A helical minibinder against the cyclin-dependent kinases regulatory subunit

The starting design was an 88-residue minibinder that laid its second helix across the strands and adjoining loops of a eukaryotic cyclin-dependent kinases regulatory subunit. All structures and binding outcomes described here were predicted by computation, and none was measured.

Target sequence: MSASPHDFYYSNKYSDDRYEYRHVHVPKDLVRLIPKDRLMSEKEWRSLGIQQSQGWVHYMIHTPERHVLLFRRPLKDIICDEKNGSVKEQVN

Starting design: MSLRERMEELAAELRALAEGDEELRLRLPYVPFLQARLAKHEEEMRLVREGKIEPSPNPEEALRRIVGAFEEVERLAKEAIARKRAAQ

Predicted structure:
Amino acid sequence: MSASPHDFYYSNKYSDDRYEYRHVHVPKDLVRLIPKDRLMSEKEWRSLGIQQSQGWVHYMIHTPERHVLLFRRPLKDIICDEKNGSVKEQVN
Amino acid sequence: MSLRERMEELAAELRALAEGDEELRLRLPYVPFLQARLAKHEEEMRLVREGKIEPSPNPEEALRRIVGAFEEVERLAKEAIARKRAAQ
């Protein structure tokens, strides 16, 4: 019934003209696993238990609240959003 | 002026300043993050008033954290403005 201490909060997404953003609140008892002075890799933040789609990058440290991780990813390939004509399809 | 209005004004100022400054461009998304935090706080306060959720233990502290983070962004903006003026 009551929320568990390991609850993650995933914000709604917000954007500018180049990126989509989101932030995630990590349960306080996991905060000790968050580096103070560097950004986390995808493998690292997934190991904390964060579950979100591919492409998200931890881009900025919010020092006043270390449990809050800030993520962004490029907006869909606006110049290459044609899935068959994109560089992505050629490389894959 | 409300906090929300102050955040909107700072966001506009940062957008104008970031147009030739990659460091500011990298910092620009911090304001939308703080705006999202404020909107969530306001939604929660509304739901508490409507009796739909229990109040958090310390809503004044939650708001103070948003304000404190916003004030830090204001400080960074002042520094960026000073750097631009010194470069002129």

On that helix, Phe33 sat among the target's Tyr14, His23, His62, Val68 and Leu70. Binder Tyr30 lay against target Met60, His62 and Leu70 and hydrogen-bonded to His62. Binder Pro29 met target Tyr21 and Tyr59, while Pro32 and Ala36 rested on target Tyr14. Farther along, binder Arg37 touched target His23 and formed a salt bridge with Glu65, and binder Lys40 reached target Tyr9. From the binder's third helix, Arg65 also leaned on target Glu65.

The first variant carried the binder change p.Phe33Tyr, which added a hydroxyl to the ring lodged among the target's aromatic and aliphatic side chains. Predicted affinity fell. The model gave no reliable placement for the binder, so the cause could only be inferred: the hydroxyl may have lacked room or a hydrogen-bonding partner. The starting sequence remained the working design, against which the next change was judged.

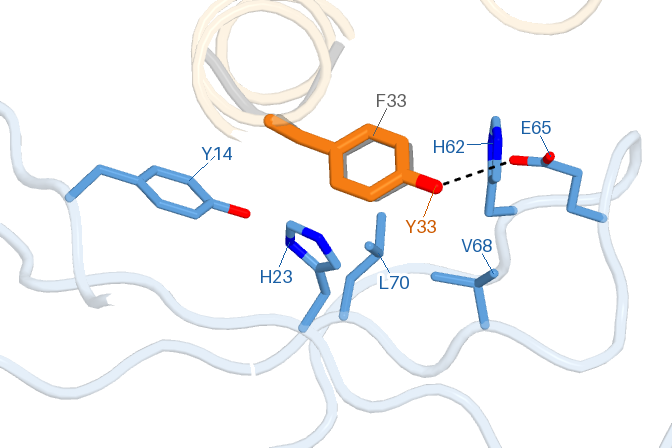
The change p.Phe33Tyr, with the old side chain in gray, the new one in orange, and target Tyr14, His23, His62, Glu65, Val68 and Leu70 in blue. These views use one predicted model apiece and draw its polar contacts as dashes; only those that persist from model to model count as bonds in the text.

In p.Arg37Gln, a shorter, neutral amide replaced the arginine that touched target His23 and paired with Glu65. The modelled interaction got weaker, and the change was dropped. No dependable complex emerged, but glutamine cannot form a salt bridge, which suggested that the charge pair or the reach of arginine mattered.

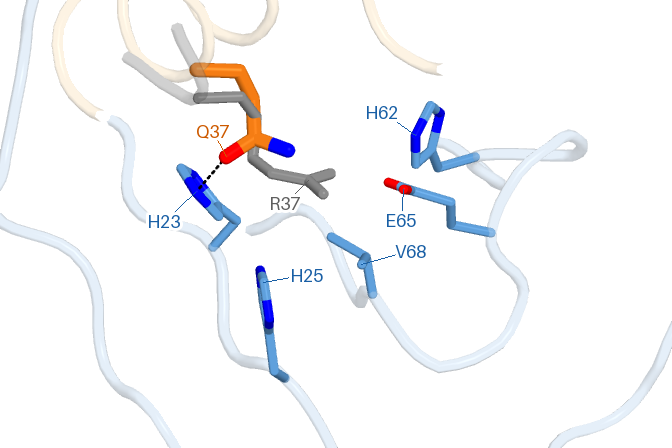
The change p.Arg37Gln beside target His23, His25, His62, Glu65 and Val68.

The change p.Phe33Val put a small, branched side chain in place of the ring that spanned the patch from target Tyr14 to Leu70. Predicted affinity fell sharply, and the binder's position became uncertain. Valine was hydrophobic too, but probably could not cover the same surface.

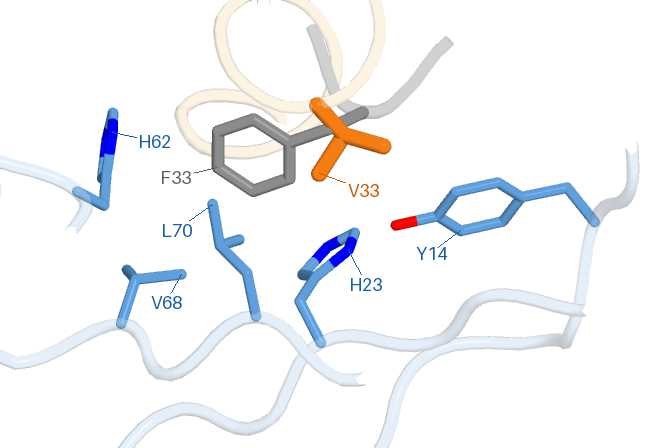
The change p.Phe33Val among target Tyr14, His23, His62, Val68 and Leu70.

With p.Phe33Ser, the same ring, a neighbour of target Val68 and Leu70, gave way to a small polar group. The predicted effect was negative, with no trustworthy arrangement of the chains. Loss of the ring's packing was the likely cause, although that did not explain why serine cost less than valine.

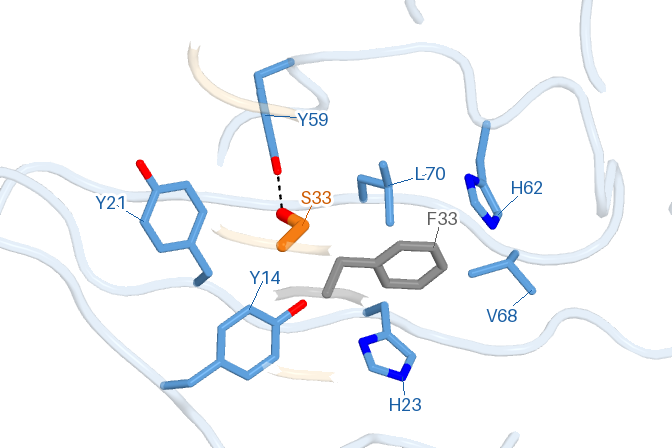
The change p.Phe33Ser with target Tyr14, Tyr21, His23, Tyr59, His62, Val68 and Leu70.

Next, p.Phe33Leu offered a bulky aliphatic group where phenylalanine had met target Tyr14, His23 and His62. By the model, this variant was far less likely to bind, and its contacts could not be assigned. Hydrophobic bulk alone appeared insufficient, perhaps because the target's rings fitted better against a flat partner.

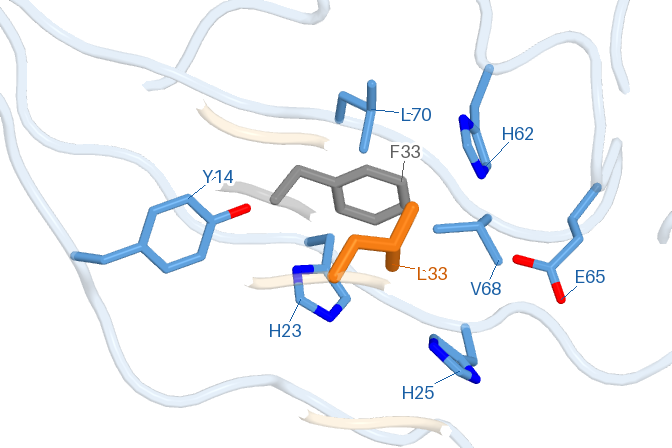
The change p.Phe33Leu with target Tyr14, His23, His25, His62, Glu65, Val68 and Leu70.

The change p.Phe33His set a smaller, polar ring in the site that phenylalanine filled beside target His23 and His62. The modelled interaction became much weaker, leaving no well-defined binding mode. Flatness did not seem sufficient either, possibly because the ring nitrogens were costly to shield from water against target Val68 and Leu70.

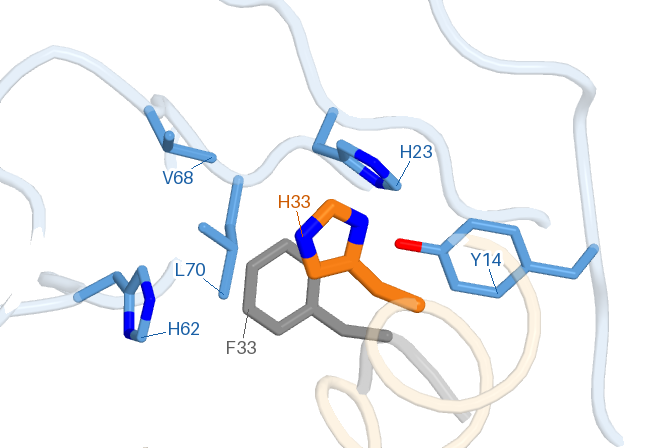
The p.Phe33His variant laid onto the earlier design's pose, with target Tyr14, His23, His62, Val68 and Leu70.

In p.Phe33Ile, a side chain that branches close to the backbone replaced the ring resting on target Tyr14, Val68 and their neighbours. The predicted effect was strongly negative, and again the binder could not be placed with certainty. As with leucine, a mismatch of shape was plausible. The working design was still the starting sequence.

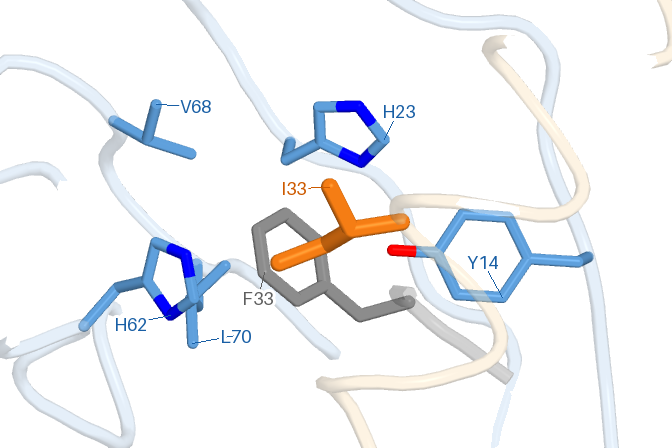
The change p.Phe33Ile among target Tyr14, His23, His62, Val68 and Leu70.

Earlier in the second helix, p.Leu26Ile altered a residue that only grazed target Met60. Predicted affinity rose, and the variant became the working design. Ile26 made equally slight contact with Met60, but binder Pro29 now rested against that methionine. The different branching may have adjusted how the helix sat, since the new side chain's own contacts did not account for the gain.

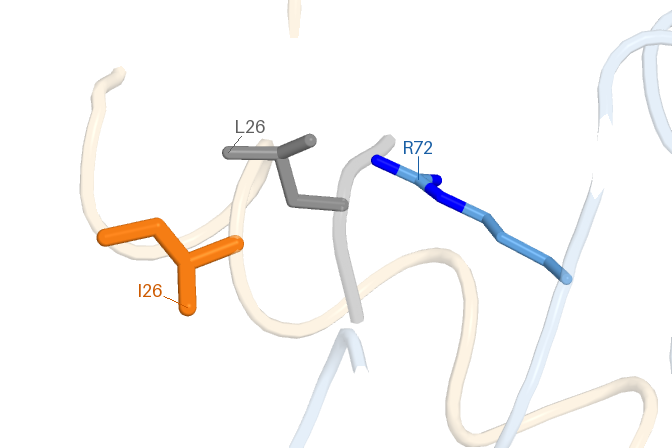
The change p.Leu26Ile, shown with target Arg72.

The change p.Ser56Glu placed an acidic side chain in a binder loop, where serine had made no lasting contact with the target. The modelled interaction got much stronger, and the change was carried forward with Ile26. Glu56 formed a salt bridge with Lys28, on a target helix, and the binder shifted. Binder Arg25 now paired with target Asp17 and lay against target Arg18, despite the like charges of the arginines. In exchange, binder Pro29 lost its contact with target Met60 and a backbone hydrogen bond to Tyr59, and binder Pro32 lost contact with target Tyr21. The gain probably reflected both the new charge pair at Lys28 and the reseating that came with it.

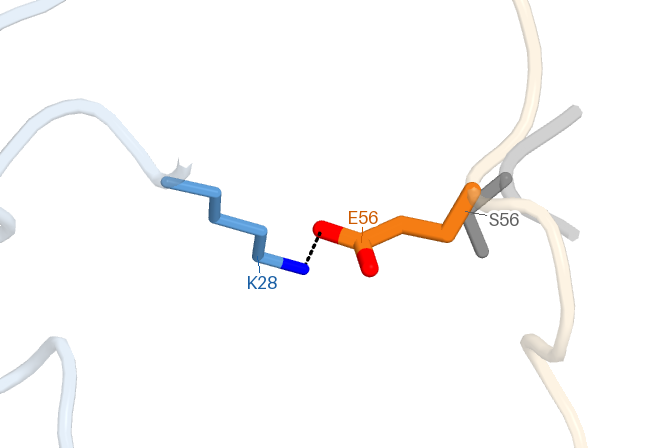
The change p.Ser56Glu beside target Lys28, with the old binder laid onto the new pose.

In the new working design, binder Glu22 on the second helix formed a salt bridge with target Arg18, and p.Glu22Lys reversed its charge. Predicted affinity dropped steeply, so glutamate stayed. Lys22 found no stable partner, and binder Arg25 no longer lay against Arg18. Besides making its own bridge, the glutamate may have offset the repulsion between those arginines, whereas lysine added more positive charge.

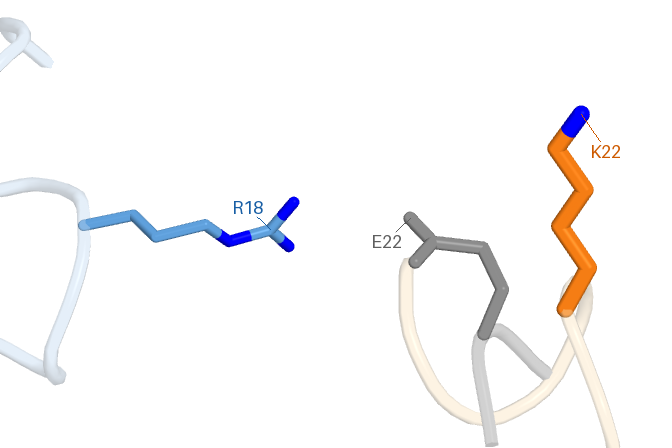
The change p.Glu22Lys beside target Arg18.

The change p.Pro57Glu put another acid next to binder Glu56, replacing a loop proline that had no persistent contact with the target. This variant was less likely to bind, by the model, and was set aside. Glu57 did pair with target Lys28, and binder Lys40 gained contact with target His25, but the new acid also lay near target Glu65. Binder Arg25 lost its bridge to target Asp17, and binder Arg65 lost a hydrogen bond to the backbone of target Pro64. Repulsion, or a looser loop without proline, may have outweighed the added bridge.

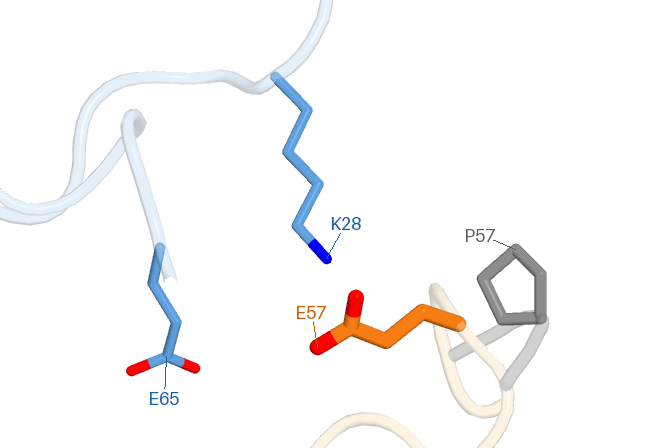
The change p.Pro57Glu with target Lys28 and Glu65.

With p.Pro32Met, a long, flexible side chain replaced a second-helix proline that touched only target Tyr14. The predicted effect was positive, and Met32 joined Ile26 and Glu56 in the working design. It kept the contact with Tyr14 and also reached target Ser15 and Tyr21. Methionine adapts well to aromatic faces, so broader packing was a likely reason, and removing a proline may also have steadied the helix.

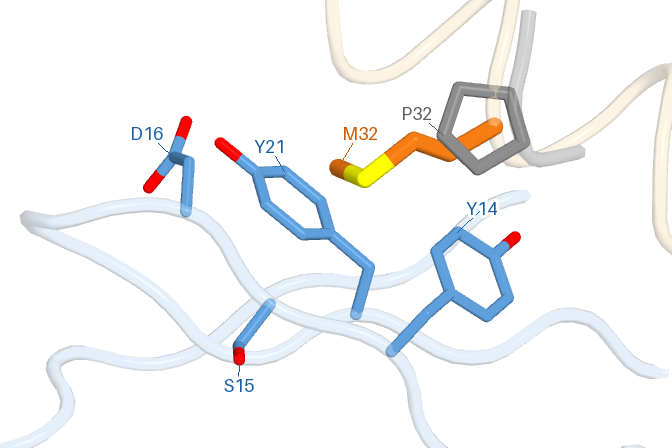
The change p.Pro32Met with target Tyr14, Ser15, Asp16 and Tyr21.

The change p.Glu22Asp shortened the acid that paired with target Arg18 while preserving its charge. Predicted affinity was about the same, and the working design kept Glu22. Asp22 held no consistent contact with the target, so the bridge itself seemed dispensable. Read alongside the lysine variant, this suggested that the sign of the charge here mattered more than a particular pairing.

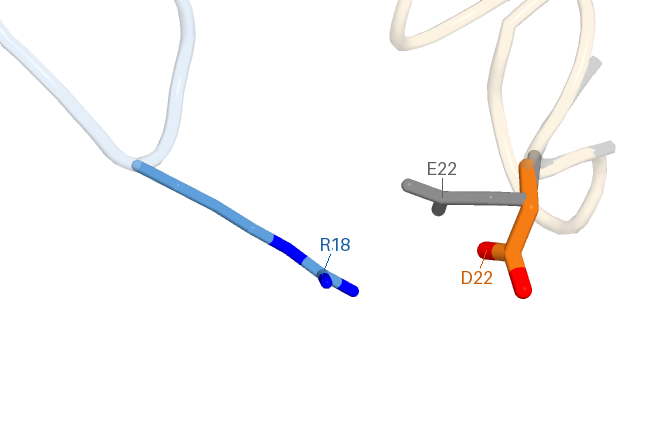
The change p.Glu22Asp beside target Arg18.

In p.Pro29Leu, leucine replaced the second-helix proline that rested on target Tyr21. The modelled interaction weakened greatly, and proline was retained. Leu29 still touched Tyr21, and binder Arg25 gained a salt bridge with target Asp16. However, binder Met32 lost target Ser15 and Tyr21, and binder Phe33 lost target Tyr14. The larger side chain may have propped the helix away from this surface, so the benefit of replacing proline at position 32 did not extend to position 29.

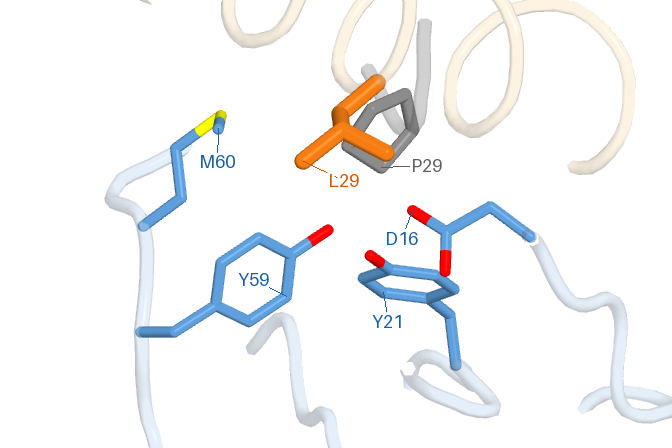
The change p.Pro29Leu with target Asp16, Tyr21, Tyr59 and Met60.

On the binder's third helix, p.Lys78Arg exchanged one basic residue for another at a position without sustained target contact. The predicted effect was essentially neutral, and the change was not kept. Arg78 did not engage the target either, consistent with a conservative substitution away from the interface.

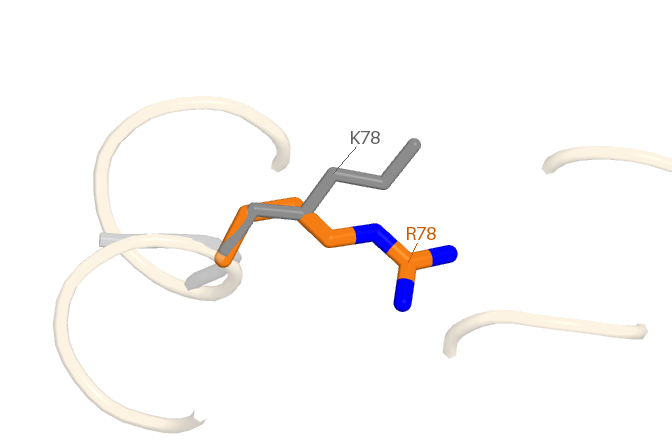
The change p.Lys78Arg, with no target residue near enough to be drawn.

The change p.Phe33Lys put a flexible, charged chain where the ring lay among target Tyr14, His23, His62, Val68 and Leu70. By the model, the variant was much less likely to bind than the working design, which kept Phe33. No convincing complex was obtained. Lysine presumably gave up the ring's fit while bringing a charge into a largely nonpolar site.

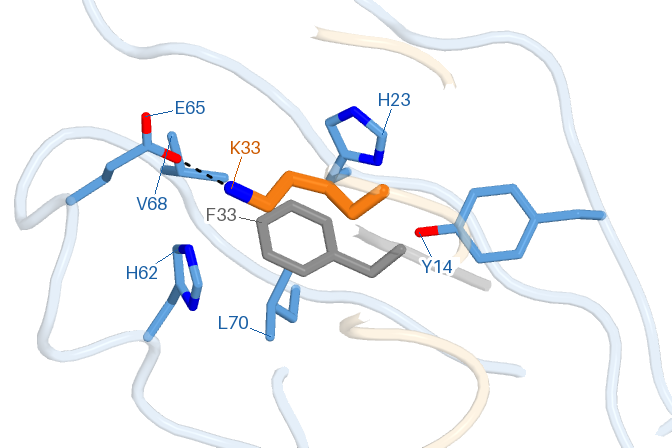
The change p.Phe33Lys with target Tyr14, His23, His62, Glu65, Val68 and Leu70.

The best design overall combined p.Leu26Ile, p.Pro32Met and p.Ser56Glu. Its predicted affinity was far above that of the start, and its interface was modelled with confidence.

Final design: MSLRERMEELAAELRALAEGDEELRIRLPYVMFLQARLAKHEEEMRLVREGKIEPEPNPEEALRRIVGAFEEVERLAKEAIARKRAAQ

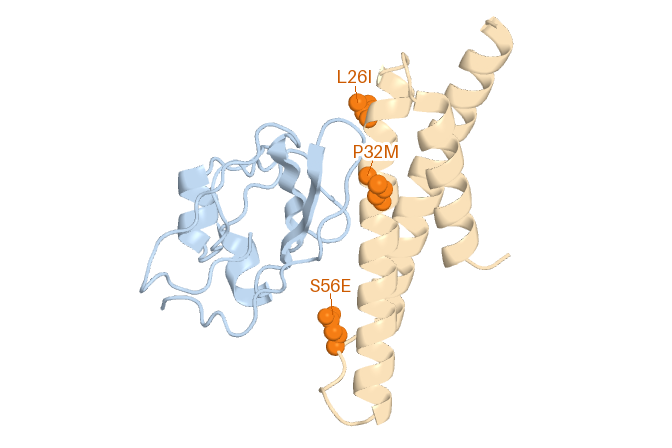
The whole final complex, with the target in pale blue, the binder in pale orange, and the side chains that differ from the start as orange spheres.

Against this target, the predictions favored a helix that presented phenylalanine at binder position 33 to target Tyr14, His23, His62, Val68 and Leu70. Around it they favored a compact proline at 29 against target Tyr21, a longer methionine at 32 reaching target Tyr14, Ser15 and Tyr21, and isoleucine over leucine at 26. Binder Tyr30, hydrogen-bonded to target His62, also belonged to the final interface, as did binder Arg25, Lys40 and Arg65, but none of these was varied.

Beyond that core, the predictions favored complementary charges: glutamate at binder position 56 for target Lys28, arginine at 37 for target Glu65, and either acid at 22 near target Arg18. They argued against every replacement tried for Phe33, whether aromatic, aliphatic, polar or charged, and against leucine at 29, glutamine at 37, lysine at 22 and an extra acid at 57 near target Glu65. An added salt bridge was no guarantee of higher predicted affinity, especially when it came with a nearby like charge or with lost packing in the core.